Side-chain changes in a minibinder against a probable chorismate pyruvate-lyase

The target was a probable chorismate pyruvate-lyase from Gammaproteobacteria.

Target sequence: MNHAFCRHIQLISAAFTAAEANYFLIHHSGRPLLYAFQASRIQTAEPSWLSCKRRAVSHLPAKDARWLLDTGSLTAHLRRVSEGHFHVEVLSQRWQLPRLSERRLLNMGDREWGLVREVLLCCRNEPWVFARSVMPATSLVGRLARLRHLDNRPLGHLLFTDPMMSRDPYEICQLPVADLSLGISPDSEKLLWGRRSRFLLSQHPIMVSEIFLPAFCPW

Starting binder sequence: MTKQERFEKLIDDYEEVIFQFFDDDITYEELVEKFQQLFIDYSSFSDEEIRQAREIALQIVKAEKQQ

Predicted starting complex, target first:
């Protein structure tokens, strides 16, 4: 890290403070400012992920392993089996401090922001897959900045068309359907399979996780 | 424009100013003035939301400059 870079960072931080102080000095209304302590909260209900290289995953039933551990494009598969009646429903896309296991997977510090995107992958107007993506701010640079503006386009399409893409082995989970809070949960005790992996796009990490919903038809 | 779209715009505006300063296109005094103007322009956000946008923008610009 060079001397000029560090000085610029220090000056930018000082300018944030100076601008804030100048704003309050000029626009002070006499109204007291309530100090609100804001603490980052890590959600405690995340799935228990197990690596495919770990012993527990080796007991995965063969009928499930064939589709669950498939390394091809899930988006391309869903478009094919739905005969083109495929769409993405965006549930949320917000900047957040990611969950603890996500930060560890992405090698992120406690104060590093990520763009968190949650979608349903829908076939024939039914949700088949719940997908959660975590894209560190530090990854959304250069040509990857376009990932901030996906709207309803499938992230998987962009990942699998990028020649610089590589992918780590899957981690696998099972979780009750009720943990997703999707509002149309039938049996709260039903366990759903999930998978996630870290993708590298030109050495910039992104996490994608997928939970396979009851309508999903495995192959 | 939704609140989330306005928040992305706020991040973009901070990024632009920070880039200008890194590129020596503006002075320190101009940097302070531009940040102050962003407080005014985006005063519909809470102070904490503005601070979050600044943190995000700085993390992005730092990563861009280190590429």
């Amino acid at each position: 890290m060079n001397h000029a870079f560090c000085r610029h960072i220090q000056l930018i931080s000082a300018a944030f403070t100076a601008a804030e102080a100048n704003y309050f000095l000029i626009h002070h209304s006499g109204r007291p400012l309530l100090y609100a302590f804001q603490a980052s909260r890590i959600q405690t209900a995340e799935p228990s992920w197990l690596s495919c290289k770990r012993r527990a995953v080796s007991h995965l039933p063969a009928k499930d392993a064939r589709w669950l551990l498939d390394t091809g494009s899930l988006t391309a598969h869903l478009r094919r089996v739905s005969e083109g009646h495929f769409h993405v429903e965006v549930l949320s896309q917000r900047w957040q401090l990611p969950r603890l296991s996500e930060r560890r997977l992405l090698n992120m510090g406690d104060r590093e922001w990520g763009l968190v995107r949650e979608v349903l992958l829908c076939c024939r107007n039914e949700p088949w897959v719940f997908a959660r993506s975590v894209m560190p701010a530090t990854s959304l640079v250069g040509r990857l900045a376009r990932l901030r503006h996906l709207d309803n386009r499938p992230l998987g399409h962009l990942l699998f068309t990028d020649p610089m893409m590589s992918r780590d082995p899957y981690e696998i989970c099972q979780l009750p359907v009720a943990d997703l809070s999707l509002g149309i949960s039938p049996d709260s005790e039903k366990l759903l399979w999930g998978r996630r992996s870290r993708f590298l796009l030109s050495q910039h990490p992104i996490m994608v996780s997928e939970i396979f919903l009851p309508a999903f038809c495995p192959w | 424009m939704t609140k989330q779209e306005r928040f992305e715009k706020l991040i973009d505006d901070y990024e632009e100013v920070i880039f200008q300063f890194f590129d020596d296109d503006i002075t320190y005094e101009e940097l302070v003035e531009k940040f102050q103007q962003l407080f005014i322009d985006y005063s519909s956000f809470s102070d904490e939301e503005i601070r979050q946008a600044r943190e995000i923008a700085l993390q992005i610009v730092k990563a861009e400059k280190q590429q």

Every structure and binding outcome described here came from computation, and none was measured in an experiment.

Mutant 1. Glu48Phe replaced a glutamate in the binder's third helix that lay against target Gln38. According to the prediction, the change made the binder better at holding the target. The new ring rested on target Tyr35, and an aromatic pairing may have buried more nonpolar surface than glutamate could. Binder Glu8 also reached target His149, and binder Gln52 gained a hydrogen bond to the backbone of target Trp95. This mutant became the current lead.

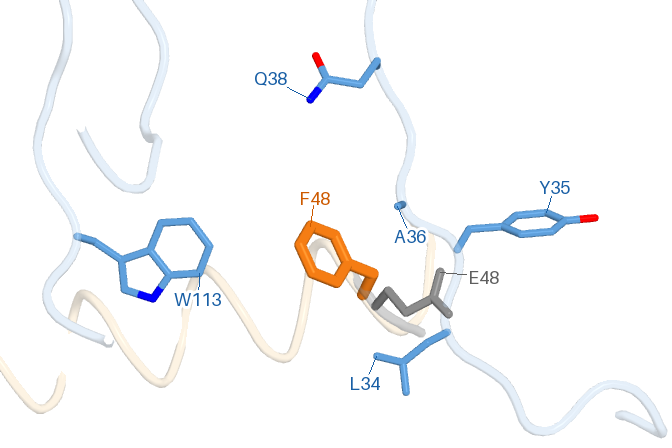
Glu48Phe, with the old side chain in gray, the new one in orange, and target residues including Tyr35 and Gln38 in blue. Here and below, any dashes link polar atoms that lie close in one sampled model; the discussion ignores those that don't recur across predictions.

Mutant 2. Glu8Asp shortened a first-helix side chain that hydrogen-bonded to target Trp95, formed a salt bridge with Arg148 and touched His149. Compared with the current lead, the mutant showed a loss of predicted affinity and was set aside. Aspartate only grazed Trp95, and binder Phe7 and Gln52 lost their contacts with that residue. Since the charge was preserved, the likely cause was insufficient reach.

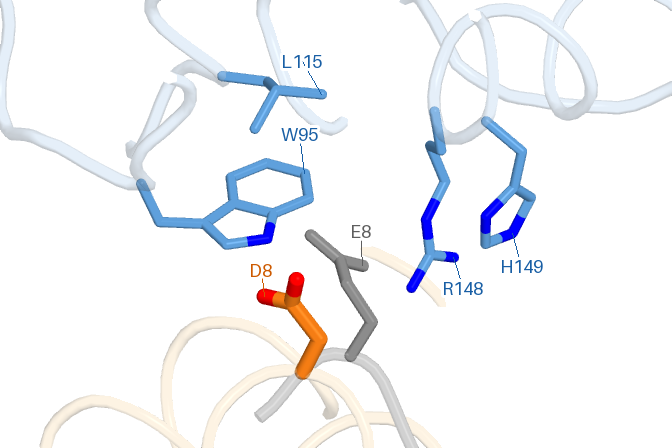
Glu8Asp beside target Trp95, Arg148 and His149.

Mutant 3. Asp47Arg reversed the charge of a third-helix residue resting on target Phe24. When it was introduced, modelled binding held steady, and the lead was retained. Arginine kept the Phe24 contact and formed a salt bridge with target Glu20, but binder Arg54 lost its own bridge to that glutamate. One ion pair may simply have replaced another.

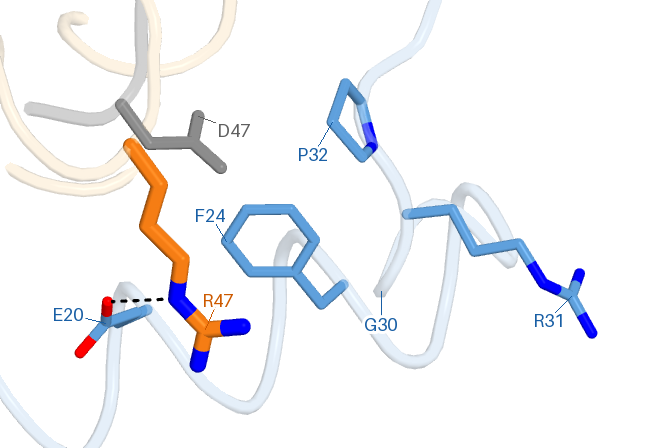
Asp47Arg near target Glu20, Phe24 and Arg31.

Mutant 4. Phe21Tyr added a hydroxyl group to a first-helix ring that contacted target His8, Leu11 and Ile12. The prediction left the binder no better or worse at holding the target, and the change was not kept. Tyrosine met the same residues, which suggested that either ring could cover this patch. Binder Asp24 lost its hydrogen bond to target His8, while new ones appeared along the binder's second helix.

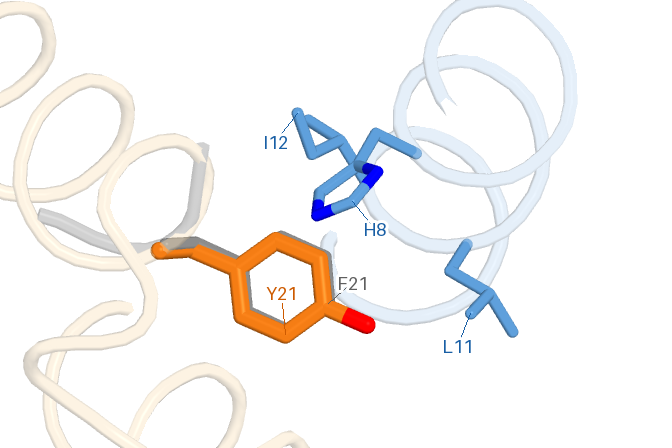
Phe21Tyr with target His8, Leu11 and Ile12.

Mutant 5. Phe48Tyr altered the third-helix ring that lay on target Tyr35. Relative to the current lead, computed affinity was essentially unchanged, so phenylalanine stayed. The tyrosine made only glancing contact with target Phe37 and Trp113. The pairing with Tyr35 therefore seemed dispensable, which weakened it as an explanation for the gain in mutant 1.

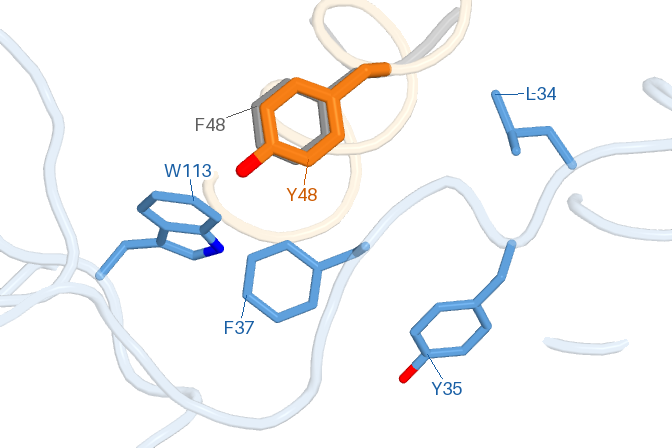
Phe48Tyr among target Tyr35, Phe37 and Trp113.

Mutant 6. Lys62Ala trimmed a third-helix lysine that leaned on target Phe5 and Ile9. With alanine in place, predicted binding remained about level, and the lead stood. Alanine still touched Phe5 but no longer reached Ile9. Apparently neither the length nor the charge of lysine gave much net benefit beside these nonpolar residues.

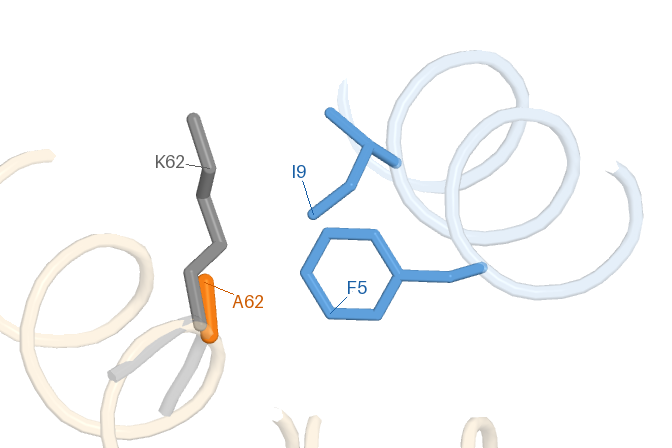
Lys62Ala next to target Phe5 and Ile9.

Mutant 7. Glu8Leu put a hydrocarbon side chain in place of the first-helix glutamate that engaged target Trp95, Arg148 and His149. The binder was predicted to be far worse at holding the target, and the mutant was dropped. Leucine retained the His149 contact but could supply neither the hydrogen bond nor the salt bridge. Taken with Glu8Asp, this implied that the site needed a carboxylate on a side chain long enough to reach its partners.

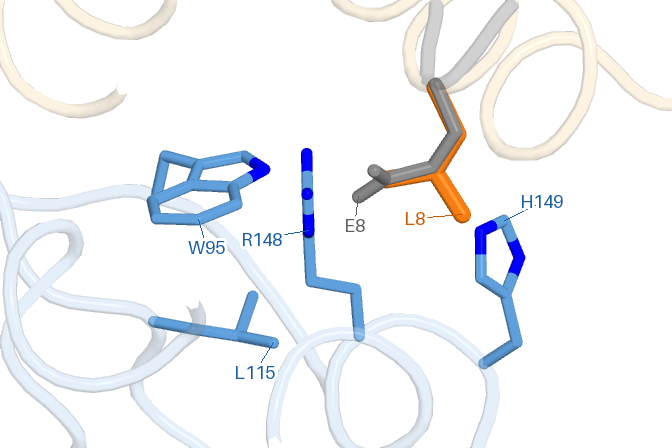
Glu8Leu beside target Trp95, Arg148 and His149.

Mutant 8. Ile18Gln/Lys62Val changed a first-helix isoleucine touching target Ile12 and the third-helix lysine touching target Phe5 and Ile9. Against the current lead, the double mutant showed a gain in predicted affinity, and both changes were carried forward. Each new residue kept its predecessor's partners. Binder Phe39, Ile50 and Arg51 closed in on target Phe16, while binder Arg54 lost its salt bridge to target Glu20. Better burial of Phe16, or a nonpolar valine beside Phe5, might have helped, but neither change was tested alone.

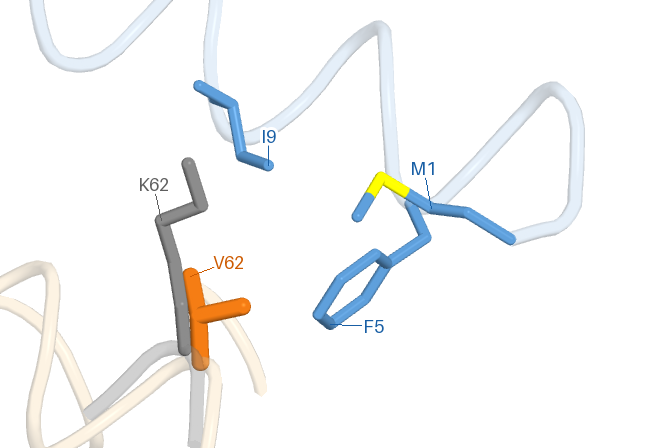
Lys62Val with target Met1, Phe5 and Ile9.

Mutant 9. Glu15Met replaced a first-helix glutamate that formed a salt bridge with target Arg148. Its introduction gave tighter modelled binding, and this mutant became the current lead. Methionine only brushed Arg148, and binder Glu5 now sat near the like-charged target Asp151, so the contacts did not explain the gain. Possibly Glu15 had been redundant, since binder Glu8 and Asp12 already paired with the same arginine.

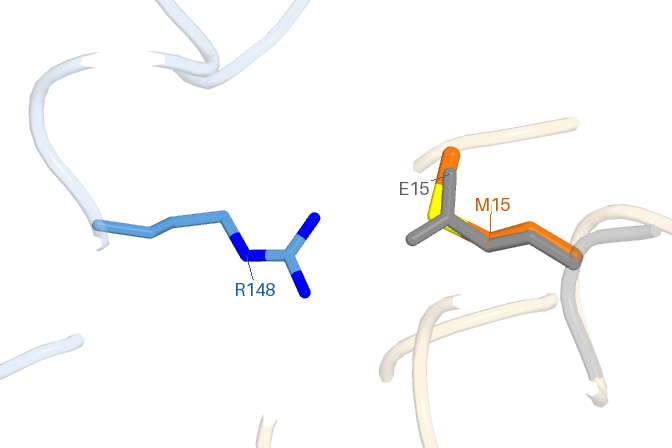
Glu15Met near target Arg148.

Mutant 10. Phe21Ala/Phe48Gln removed two rings from the binder. Phe21 had covered target His8, Leu11 and Ile12, with a backbone hydrogen bond to His8, and Phe48 lay against target Phe37 in this lead. By the prediction, the binder held the target about as well as before, and neither change was adopted. Ala21 touched only Ile12, and Gln48 found no stable partner. A new backbone hydrogen bond from binder Phe22 to target His8 may have offered some compensation.

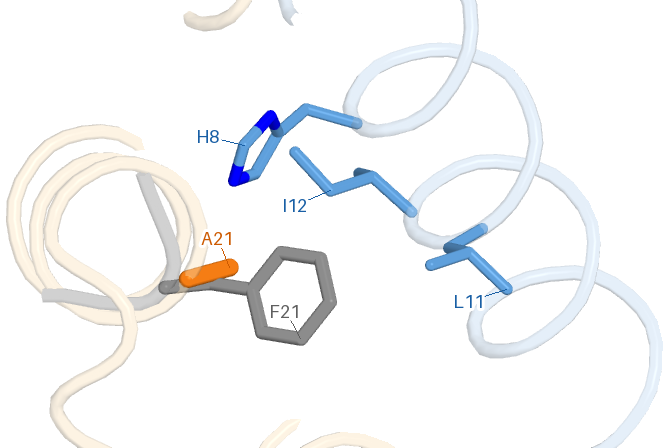
Phe21Ala with target His8, Leu11 and Ile12.

Mutant 11. Ser43Arg/Val62Leu enlarged a loop serine that grazed target Tyr23 and the third-helix valine on target Phe5 and Ile9. In comparison with the current lead, which was retained, the mutant showed no clear shift in expected affinity. Arginine remained at the fringe of Tyr23, and leucine kept the partners of valine, although binder Gln66 lost contact with target Phe5. The extra bulk seemed to find no new surface to cover.

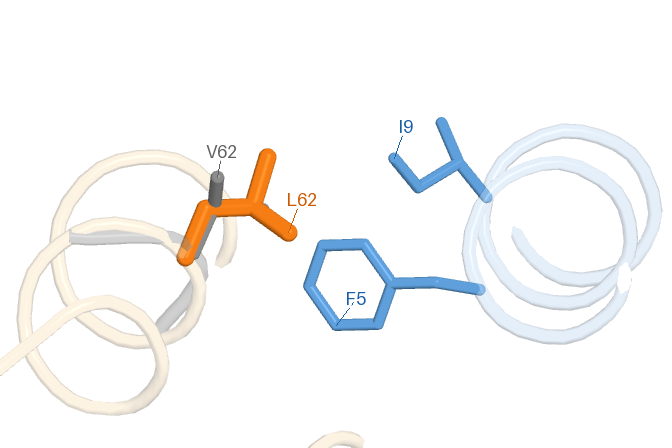
Val62Leu next to target Phe5 and Ile9.

Mutant 12. Tyr14Phe took the hydroxyl group from a first-helix ring set against target Phe16. Once the change was made, computed binding stayed much the same, and the lead kept its tyrosine. Phenylalanine preserved the Phe16 contact, so the ring was probably the part that mattered there.

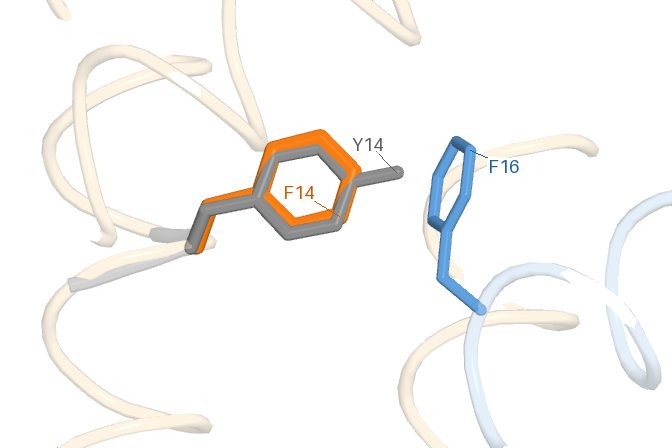
Tyr14Phe beside target Phe16.

Mutant 13. Phe22Val shrank a first-helix residue that spanned target Phe5, His8, Ile9 and Ile12. The binder's predicted hold on the target neither improved nor declined, and the change was left out. Valine reached only Phe5 and His8. Binder Leu58, however, picked up target Ile9 and Ile12, and may thus have covered the vacated surface.

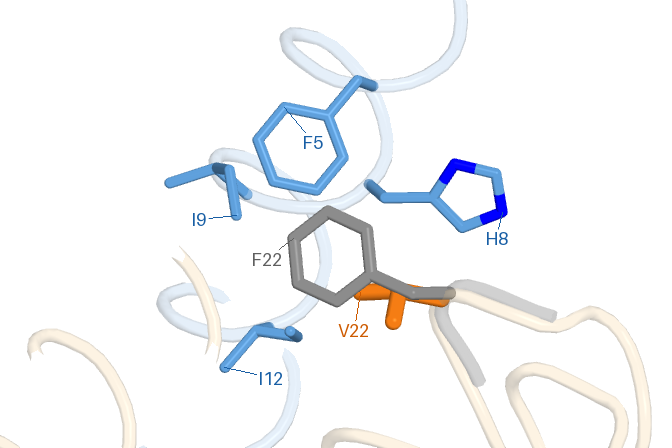
Phe22Val among target Phe5, His8, Ile9 and Ile12.

Mutant 14. Asp24Pro/Asp47Ser replaced a loop aspartate hydrogen-bonded to target His8 and the third-helix aspartate on target Phe24. The mutant roughly matched the current lead in modelled affinity and did not displace it. Proline made no lasting contact with the target, while serine stayed against Phe24. As in mutant 4, the hydrogen bond from position 24 appeared expendable.

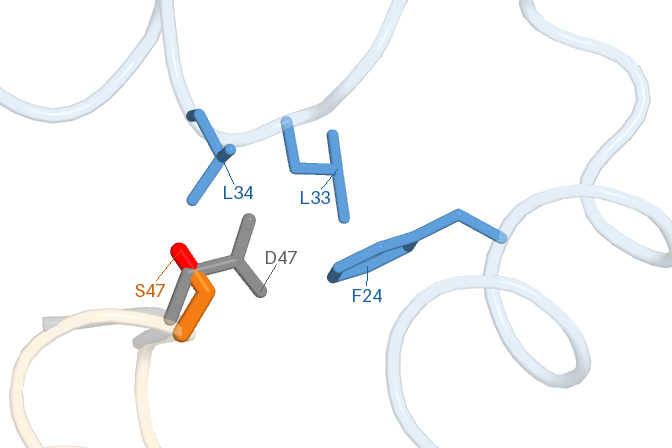
Asp47Ser near target Phe24, Leu33 and Leu34.

Mutant 15. Gln4Lys/Phe21Asp placed two charges in the first helix, where Gln4 had skimmed target Gln93 and Trp95, and Phe21 had covered target His8, Leu11 and Ile12. With both introduced, predicted binding was steady, and the lead stayed as it was. Lysine lightly touched Gln93, and aspartate made only marginal contact with His8. New contacts from binder Tyr28 to target Ala14 and binder Leu58 to target Ile9 may have offset the loss, or the ring may have contributed little.

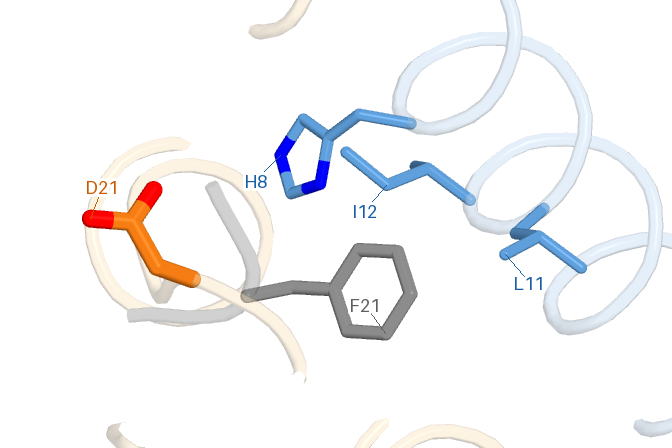
Phe21Asp with target His8, Leu11 and Ile12.

Mutant 16. Arg54Tyr exchanged a third-helix arginine lying on target Phe16 for an aromatic residue. According to the prediction, the binder was no better or worse at holding the target, so arginine remained. Tyrosine contacted both Ile12 and Phe16 of the target, but binder Ile50 parted from Phe16 and binder Val32 from target Ala18 and Ala19. The gains and losses in packing plausibly cancelled.

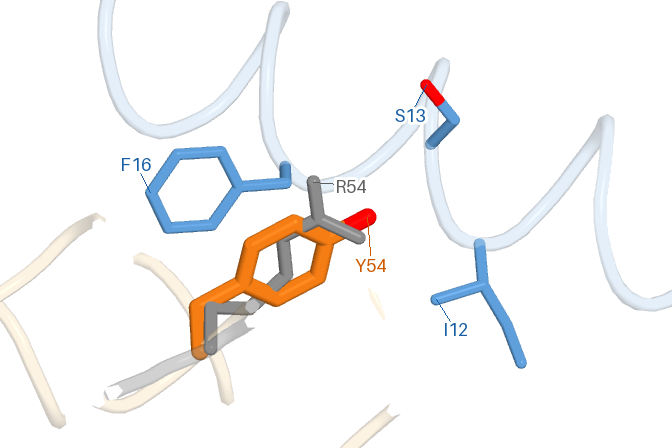
Arg54Tyr beside target Ile12, Ser13 and Phe16.

Mutant 17. Phe39Arg replaced a second-helix ring that lay across target Phe16, Ala19, Glu20 and Tyr23. Compared with the current lead, the mutant showed no appreciable change in computed affinity and was not carried forward. Arginine kept only the Tyr23 contact. Elsewhere, binder Glu55 gained a salt bridge with target Arg111 and binder Glu5 no longer sat close to target Asp151, which perhaps balanced the lost packing.

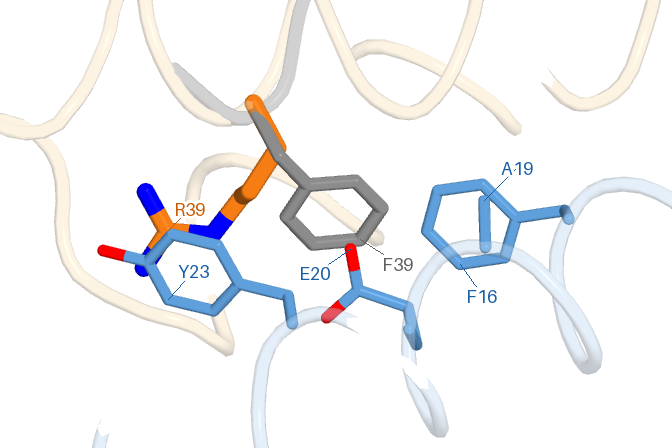
Phe39Arg among target Phe16, Ala19, Glu20 and Tyr23.

The best design overall was mutant 9, which carried Glu15Met/Ile18Gln/Glu48Phe/Lys62Val. It ranked far above the starting binder in predicted binding, and its interface was modelled with confidence.

Final binder sequence: MTKQERFEKLIDDYMEVQFQFFDDDITYEELVEKFQQLFIDYSSFSDFEIRQAREIALQIVVAEKQQ

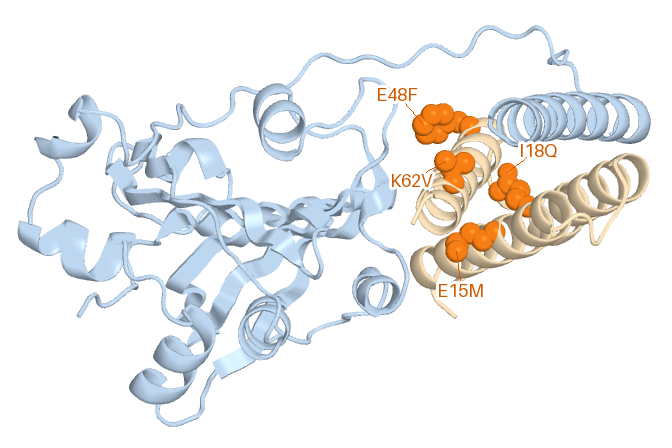
The final complex, with the target in pale blue, the binder in pale orange and the side chains that differ from the start as orange spheres.

The predictions most clearly favored glutamate at binder position 8, where it linked target Trp95 and Arg148. Shortening it was costly, and replacing it with leucine much more so, making these the changes to avoid. Around it, binder Phe7, Ile11 and Ile56 lay against Trp95, and binder Asp12 paired with Arg148, although these positions were never varied. A further acid at position 15 was less favorable than methionine, despite its salt bridge.

The other main surface was the target's largely nonpolar helical stretch from Phe5 to Phe24. Binder Tyr28, Leu31, Val32 and Phe35, also never varied, covered it with aromatic and aliphatic side chains. Here the predictions favored Gln18 and Val62 as a pair and accepted either tyrosine or phenylalanine at position 14. Binder positions 21, 22, 24, 39, 47 and 54 tolerated quite different side chains, though that did not show that all could be changed at once. Near target Tyr35 and Phe37, position 48 did better with phenylalanine than with glutamate, yet tyrosine served about equally, as did glutamine in a double mutant, so avoiding the acid there may have mattered more than supplying a ring.